Antibody variants against the molybdopterin synthase sulfur carrier subunit

The target is the molybdopterin synthase sulfur carrier subunit from Chloroflexota.

Target sequence (residues cited without a prefix): MCYTRRMKIYIRYFASLREITGRGEETLDVPEETSIATARTELIARYPGLQPIMQRCISAVNRHYVDAETLLQDGDELVFIPPMGGGVLREDRG

Starting antibody Fv (heavy chain H: and light chain L:, each numbered sequentially): VH: QVQLVQSGAEVKKPGSSVKVSCKASGRMVAYFEISWVRQAPGQGLEWMGRIIYIDGDTNYAQKFQGRVTITADKSTSTAYMELSSLRSEDTAVYYCAHTPLVYRTDYVETYWGQGTTVTVSS VL: QSVLTQPPSASGTPGQRVTISCSGSSSNIGSHKVNWYQQLPGTAPKLLIYDNNRRPRGVPDRFSGSKSGTSASLAISGLQSEDEADYYCAADDSSLNSDVFGGGIKLTVL

In silico complex, binder last:
């Protein structure tokens, strides 16, 4: 810890994630080089009820979809988007 | 792609309330954050609050807590901002802004309404 | 007055580079991403820069943003007459639990 630089990540919770965590937002203090997969594991440890729904979520950082291996940067906003009914994710694609 | 049309200008007396609407037309994207920002004559932008469209969660600037109510109607794609106990210093242009919580492309798109002038005078 | 501090005005001539500053604190700029908005006279604001230094589609690359510590800067190179506008910095603020704007800076192109 004393030799590992740390950063702040801002989490936003929507819909059922907000219900499970009891909050709409929180700050996560993590080491530099923390991946989204690592952050996800940390959040599930804090809120075990997230585990089933988190497996179905798509991750986004700063409003862009990313994969789980993506490394977080200081000040990033991390959100997890559960699959919506087809209409929202299947809006007219052209 | 998305156009935001706000309700028309209003003239109000002190102590009354105003409710401004902001209707989205065109193609909607997943999860929106809808913010309200006002601008008094000759002044800068002032954030009032926001609502998360999908779950109705709101967050208001402390200055407006207790006087502002932001709501959304998913069936009509319309957000509302109601400000009560109006005073002359509430005279301003009120804007809505829609930001998708996740973008479909590699760039950010924020959509702004045209603004609604509210004049509070006795 | 404003939580984020901007000079009230700036000016330049066509082709010049100008830099617009924005000063905050650890609870806003120091911890959160900075956005910049352009407001042309009589119009709604428009997102110019997001996430400190990224440009939306359609914003020319002569606009650039940066952040260091609790301060942010917007640079405009190759200044053009249509750049005459008001410019606002913005960020979330953890201590206020809200978004905050700078007071705005009026850029005049001479």
């Amino acid at each position: 810890m004393c030799y590992t630089r740390r950063m702040k990540i801002y989490i936003r919770y929507f819909a059922s994630l907000r219900e499970i965590t009891g909050r709409g937002e929180e700050t996560l203090d993590v080491p530099e080089e923390t991946s989204i997969a690592t952050a996800r594991t940390e959040l599930i440890a804090r809120y075990p009820g997230l585990q089933p729904i988190m497996q179905r979520c798509i991750s986004a950082v700063n409003r862009h979809y990313v994969d789980a291996e993506t490394l977080l940067q200081d000040g990033d906003e991390l959100v997890f988007i559960p699959p919506m009914g087809g209409g929202v994710l299947r809006e007219d694609r052209g | 792609q998305v156009q935001l049309v706000q309700s028309g200008a209003e003239v109000k007396k002190p102590g009354s309330s105003v409710k401004v609407s902001c209707k989205a037309s065109g193609r909607m994207v997943a999860y929106f954050e809808i913010s309200w920002v006002r601008q008094a004559p000759g002044q800068g932008l002032e954030w009032m609050g926001r609502i998360i469209y999908i779950d109705g969660d709101t967050n208001y600037a402390q200055k407006f807590q207790g006087r502002v109510t932001i709501t959304a109607d998913k069936s009509t794609s319309t957000a509302y901002m109601e400000l009560s106990s109006l005073r002359s210093e509430d005279t301003a242009v009120y804007y809505c802004a829609h930001t998708p919580l996740v973008y479909r492309t590699d760039y950010v798109e924020t959509y702004w309404g045209q603004g609604t002038t509210v004049t509070v005078s006795s | 007055q404003s939580v984020l501090t901007q000079p009230p005005s700036a000016s330049g001539t066509p082709g010049q580079r100008v830099t617009i500053s924005c000063s905050g604190s650890s609870s806003n700029i120091g911890s959160h991403k900075v956005n910049w908005y352009q407001q042309l006279p009589g119009t709604a604001p428009k997102l110019l820069i997001y996430d400190n230094n990224r440009r939306p589609r359609g914003v020319p690359d002569r606009f650039s943003g940066s952040k260091s510590g609790t301060s942010a800067s917007l640079a405009i190179s190759g200044l053009q007459s249509e750049d005459e506008a008001d410019y606002y910095c913005a960020a979330d603020d953890s201590s206020l639990n809200s978004d905050v704007f700078g007071g705005g800076i009026k850029l005049t192109v001479l």

All structures and outcomes here are computed predictions, untested by experiment.

Round 1. Problem: How does H:D55N/L:S31N compare with the starting design, the first incumbent? Solution: It ranks worse, with no reliable pose. In the incumbent, H:D55 of CDR-H2 hydrogen-bonds to the A15 backbone, while L:S31 only grazes Y10 and G75. Neutral asparagine may accept that bond less well, but neither change is tested alone.

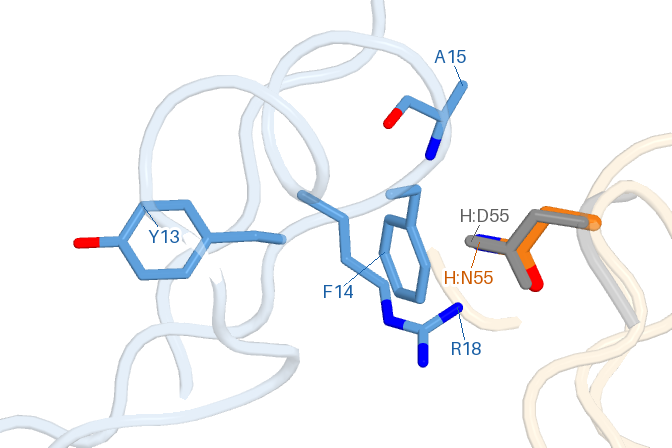
H:D55N overlaid on the earlier pose near F14, A15 and R18, with the old side chain gray, the new orange and target residues blue. Here and below, any dashes link polar atoms that lie close in one sampled model; the description keeps to bonds found in a majority of the models.

Round 2. Problem: What does H:R50T/H:D57T/H:Y103F do? Solution: It is predicted to impair binding, and yields no dependable pose. Removing H:R50 should ease repulsion from R12, but threonine cannot replace the H:D57 salt bridge to R18, which may matter more. H:Y103, lying against R63 and H64, also loses its hydroxyl.

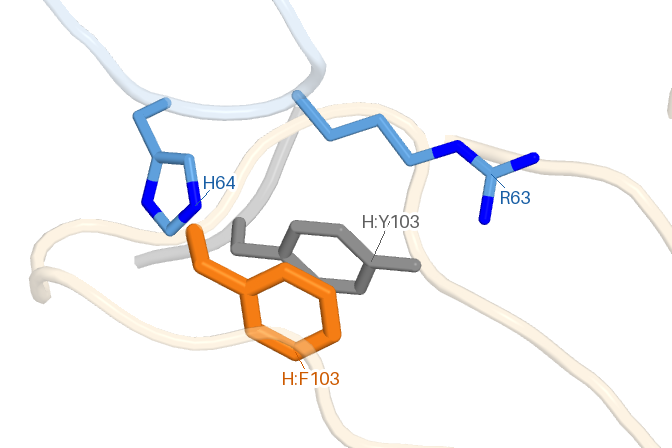
H:Y103F beside R63 and H64.

Round 3. Problem: Where does H:E33A/H:R50K/H:R104Q rank? Solution: It comes out behind in the prediction, its placement uncertain. Alanine cannot form the salt bridges from H:E33 to R12 and R63, a plausible cost. Lysine meanwhile keeps the positive charge that faces R12, and glutamine replaces an arginine resting against R93.

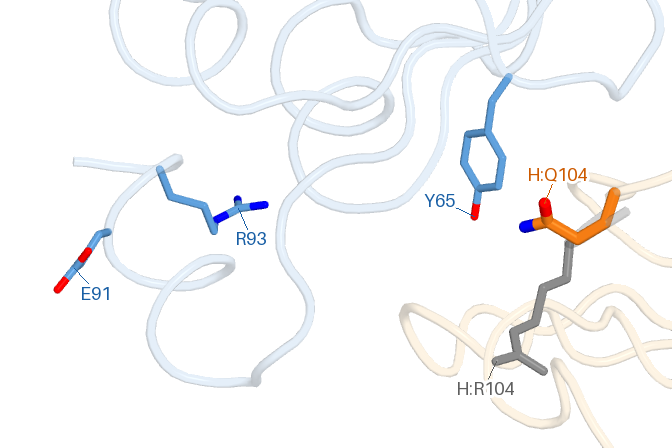
H:R104Q with Y65, E91 and R93.

Round 4. Problem: How does H:L101I/H:V108F, in CDR-H3, fare? Solution: It ranks better and becomes the incumbent. H:I101 retains contact with F14 and adds a backbone hydrogen bond to R63, while H:108 now brushes R63 instead of H64. The binder shifts, gaining a hydrogen bond from L:D51 to H64 but losing the H:E33 bridge to R63 and the H:R27 contact with E91. The benefit may lie in this repositioning.

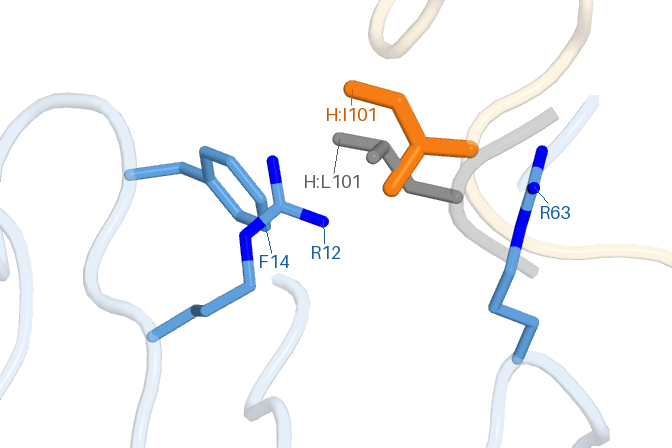
H:L101I with R12, F14 and R63.

Round 5. Problem: What follows from H:I52M/H:D57T in CDR-H2? Solution: The variant is predicted to bind more weakly. Methionine still meets F14 and threonine still meets R18, but the salt bridge disappears. The pose moves, forming new contacts with F14, A15 and H64 while shedding both hydrogen bonds gained in round 4. Contact alone seems a poor substitute for charge pairing.

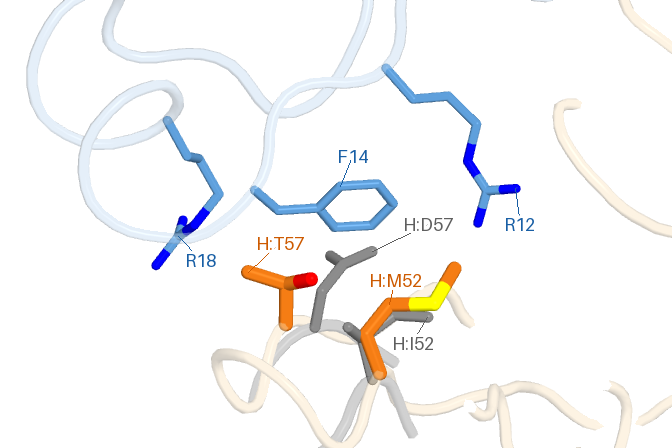
H:I52M/H:D57T with R12, F14 and R18.

Round 6. Problem: How does H:Y31F/H:R50N compare? Solution: It ranks far worse, without a credible pose. H:Y31 of CDR-H1 lies against F14, I81 and P82, and phenylalanine keeps its ring but drops its hydroxyl. That group may matter, or H:R50 may be useful despite its like-charged neighbor R12.

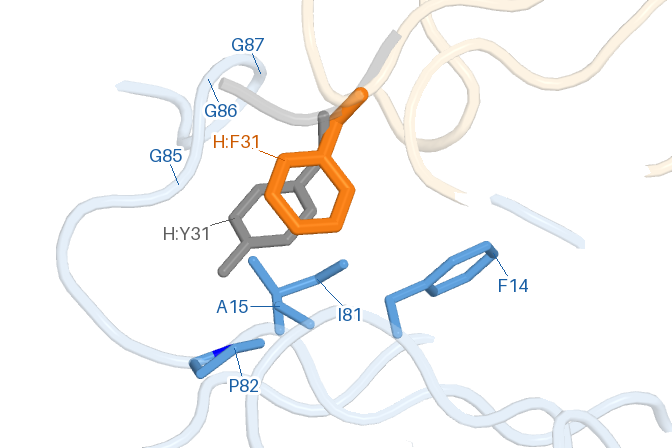
H:Y31F near F14, I81 and P82.

Round 7. Problem: What is the effect of H:V29F/H:V102F? Solution: The pair is predicted to improve binding and is kept. H:V102 contacts A60, R63, H64, Y65 and I81; phenylalanine gives up H64 but reaches F14 and V79, as H:I101 leaves F14. H:29 merely skims G86 instead of R90. Fuller coverage of a largely hydrophobic patch is the likelier explanation, though the changes are not separated.

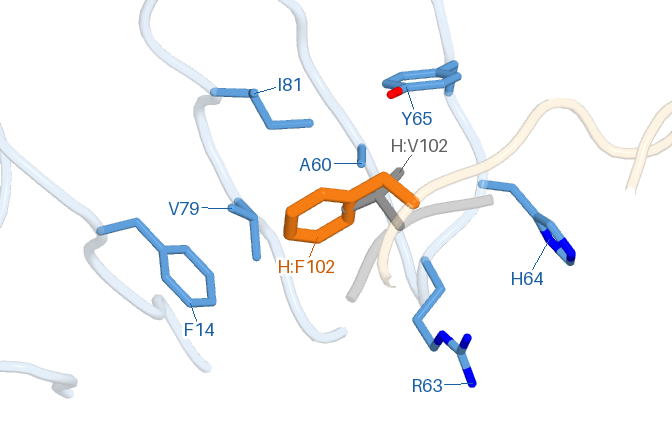
H:V102F among F14, A60, Y65, V79 and I81.

Round 8. Problem: Where does H:R27Y/H:Y107D land? Solution: It ranks about level, so the incumbent stays. Neither loop position holds a lasting target contact before or after, which may explain why such different chemistry is tolerated.

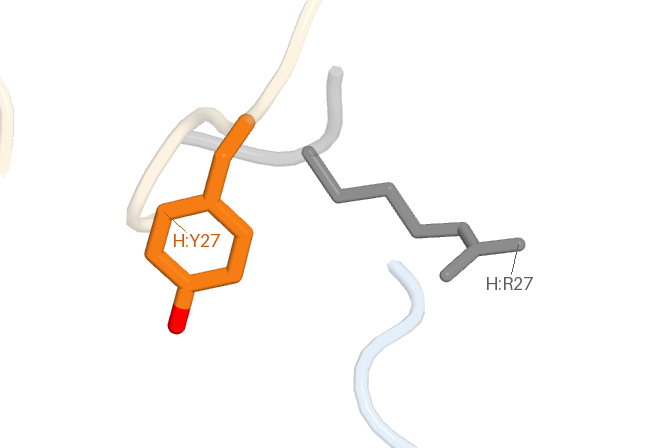
H:R27Y, with the old binder overlaid on the new pose and no target residue near enough to draw.

Round 9. Problem: What does H:Y31F/H:D55T do? Solution: It falls far behind in the prediction and cannot be placed reliably. In the incumbent, H:Y31 touches F14, I81 and M84 and hydrogen-bonds to the P82 backbone, while H:D55 pairs with R18. Losing the hydroxyl, the charge or both could be responsible.

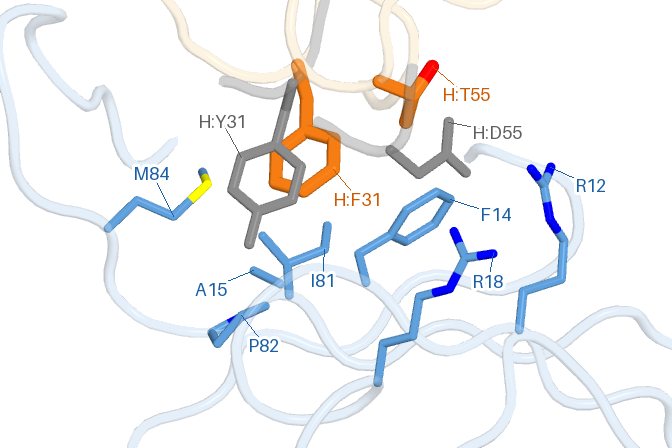
H:Y31F/H:D55T with F14, R18, I81, P82 and M84.

Round 10. Problem: How does H:I101L/H:Y111D/L:K33L fare? Solution: It comes out ahead in the prediction and is carried forward. The restored leucine keeps the backbone bond to R63, H:111 has no stable target contact in either form, and L:33 loses a glancing touch on H64. These contacts do not explain the gain.

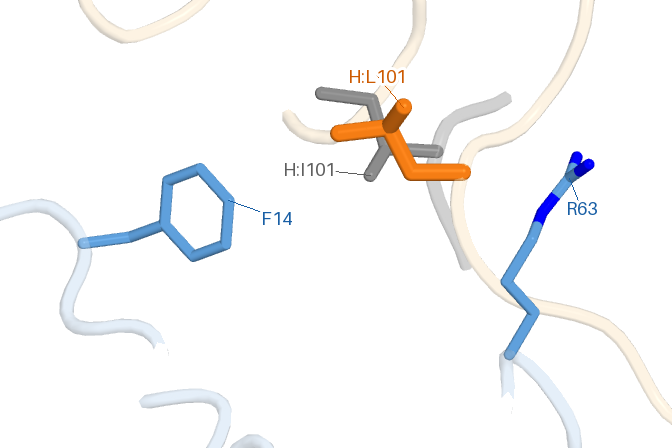
H:I101L beside F14 and R63.

Round 11. Problem: What follows from H:Y103F/L:L33K/L:D51E? Solution: The variant is predicted to bind more tightly and takes over as incumbent. H:F103 gives up tyrosine's hydrogen bond to H64 but preserves the ring contacts and the backbone bonds to R63 and Y65. In CDR-L2, the longer L:E51 keeps its H64 hydrogen bond and adds packing there, and H:T105 gains a bond to H64. L:33 remains unengaged. A closer fit around H64 plausibly helps.

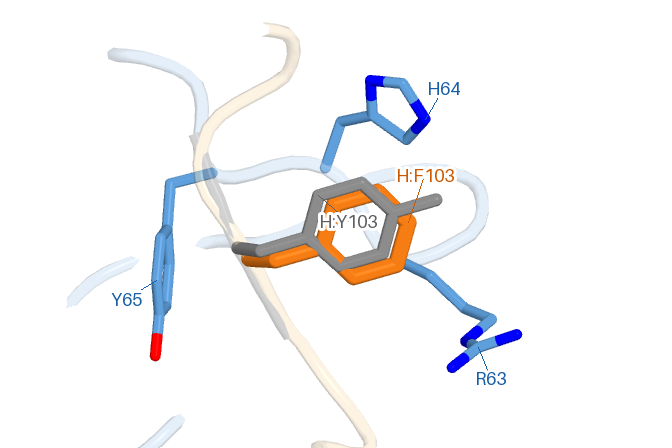
H:Y103F with R63, H64 and Y65.

Round 12. Problem: Where does H:D57W/H:R104V/H:F108V rank? Solution: It ranks far worse, and no trustworthy pose emerges. Bulky, neutral tryptophan cannot reproduce the H:D57 salt bridge to R18. Since H:R104 and H:F108 only graze Y65 and R63 respectively, that loss is the leading suspect, though the valines could also reshape CDR-H3.

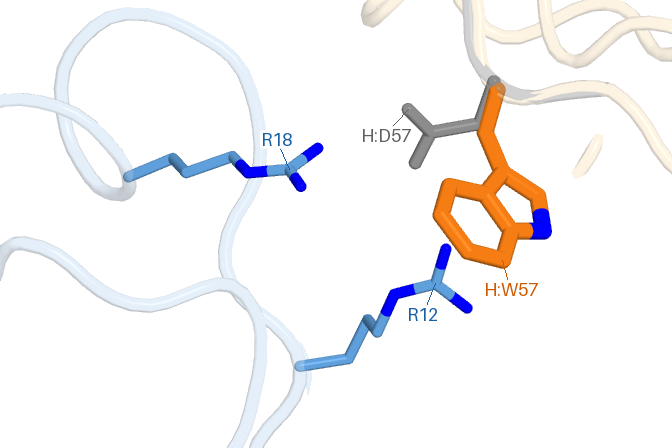
H:D57W overlaid on the earlier pose near R12 and R18.

Round 13. Problem: How does H:M28P/H:T99I/H:F103Y compare? Solution: The prediction puts it behind. H:28 loses a faint contact with R90, H:99 still brushes R63, and tyrosine keeps the backbone bonds and packing of H:F103. The pose shifts, but the contacts offer no clear cause.

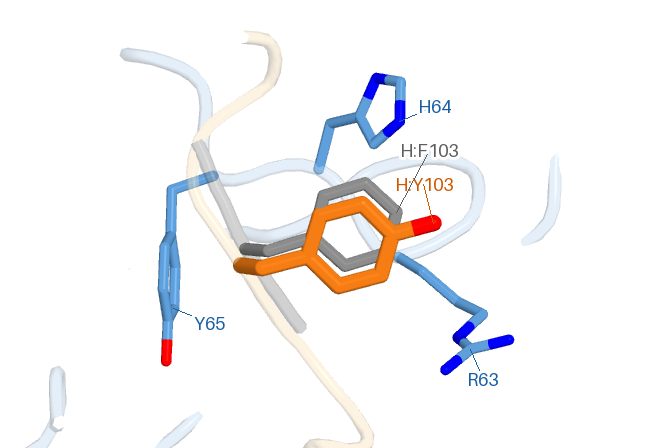
H:F103Y beside R63, H64 and Y65.

Round 14. Problem: What is the effect of H:L101P/H:F102V? Solution: Predicted binding is much weaker, with no settled pose. H:L101 touches F14 and bonds to R63 through its backbone, which proline would constrain and deprive of its amide hydrogen. Valine lacks the reach of the H:F102 ring toward F14 and V79. Either change could disrupt the center of the interface.

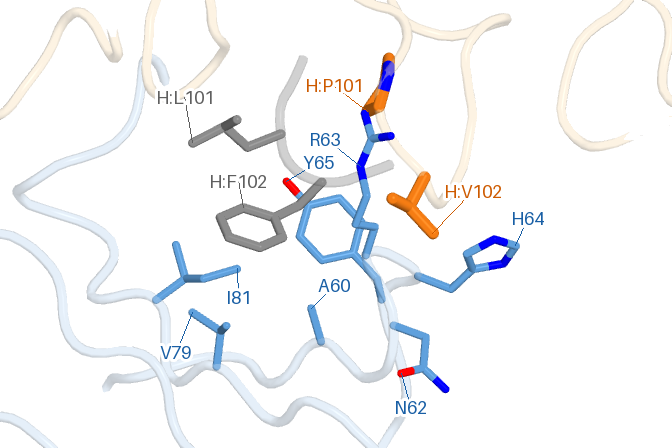
H:L101P/H:F102V overlaid on the earlier pose near A60, R63, Y65, V79 and I81.

Round 15. Problem: How does H:A30S/H:F102Y/H:F103Y fare? Solution: It ranks worse. H:30 still skims G86 and G87, and both tyrosines retain the phenylalanines' contacts. H:Y102 adds a backbone bond to Y65, but H:L101 loses F14. Placing a hydroxyl in the hydrophobic patch may cost more than the bond returns.

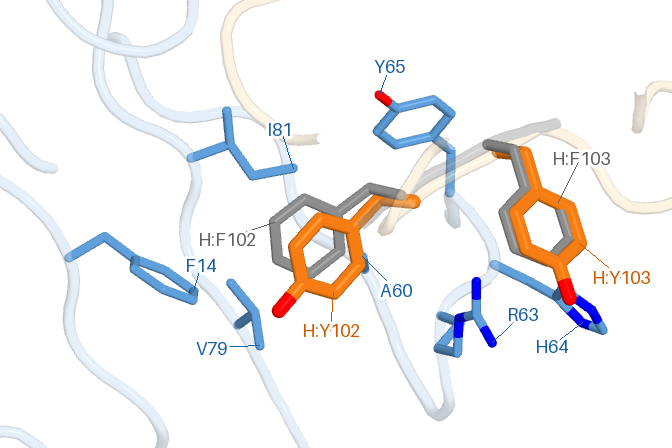
H:F102Y/H:F103Y among F14, R63, H64, Y65, V79 and I81.

The best design overall comes from round 11. It ranks far better than the start, has a confidently predicted interface, and carries the net changes H:V29F/H:V102F/H:Y103F/H:V108F/H:Y111D/L:D51E.

Final sequence: VH: QVQLVQSGAEVKKPGSSVKVSCKASGRMFAYFEISWVRQAPGQGLEWMGRIIYIDGDTNYAQKFQGRVTITADKSTSTAYMELSSLRSEDTAVYYCAHTPLFFRTDYFETDWGQGTTVTVSS VL: QSVLTQPPSASGTPGQRVTISCSGSSSNIGSHKVNWYQQLPGTAPKLLIYENNRRPRGVPDRFSGSKSGTSASLAISGLQSEDEADYYCAADDSSLNSDVFGGGIKLTVL

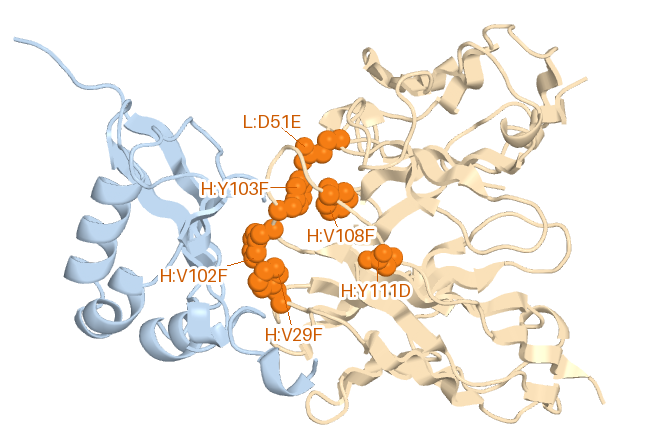
The final complex, with the target pale blue, the binder pale orange and side chains that differ from the start as orange spheres.

The predictions favor an interface built around CDR-H3: leucine at H:101 against F14, phenylalanine at H:102 covering F14, A60, Y65, V79 and I81, and phenylalanine at H:103 against R63 and H64. Backbone hydrogen bonds tie this stretch to R63 and Y65. Around it, they favor tyrosine at H:31 against F14 and I81, hydrophobic H:I54 on F14, acidic side chains at H:55 and H:57 for R18, and hydrogen-bonding partners for H64 at H:T105 and L:E51.

They disfavor variants that remove the acids at H:33, H:55 or H:57, drop the H:Y31 hydroxyl, put proline at H:101, or replace H:F102 with valine or tyrosine. Because every round combines changes, each single-position preference remains an inference.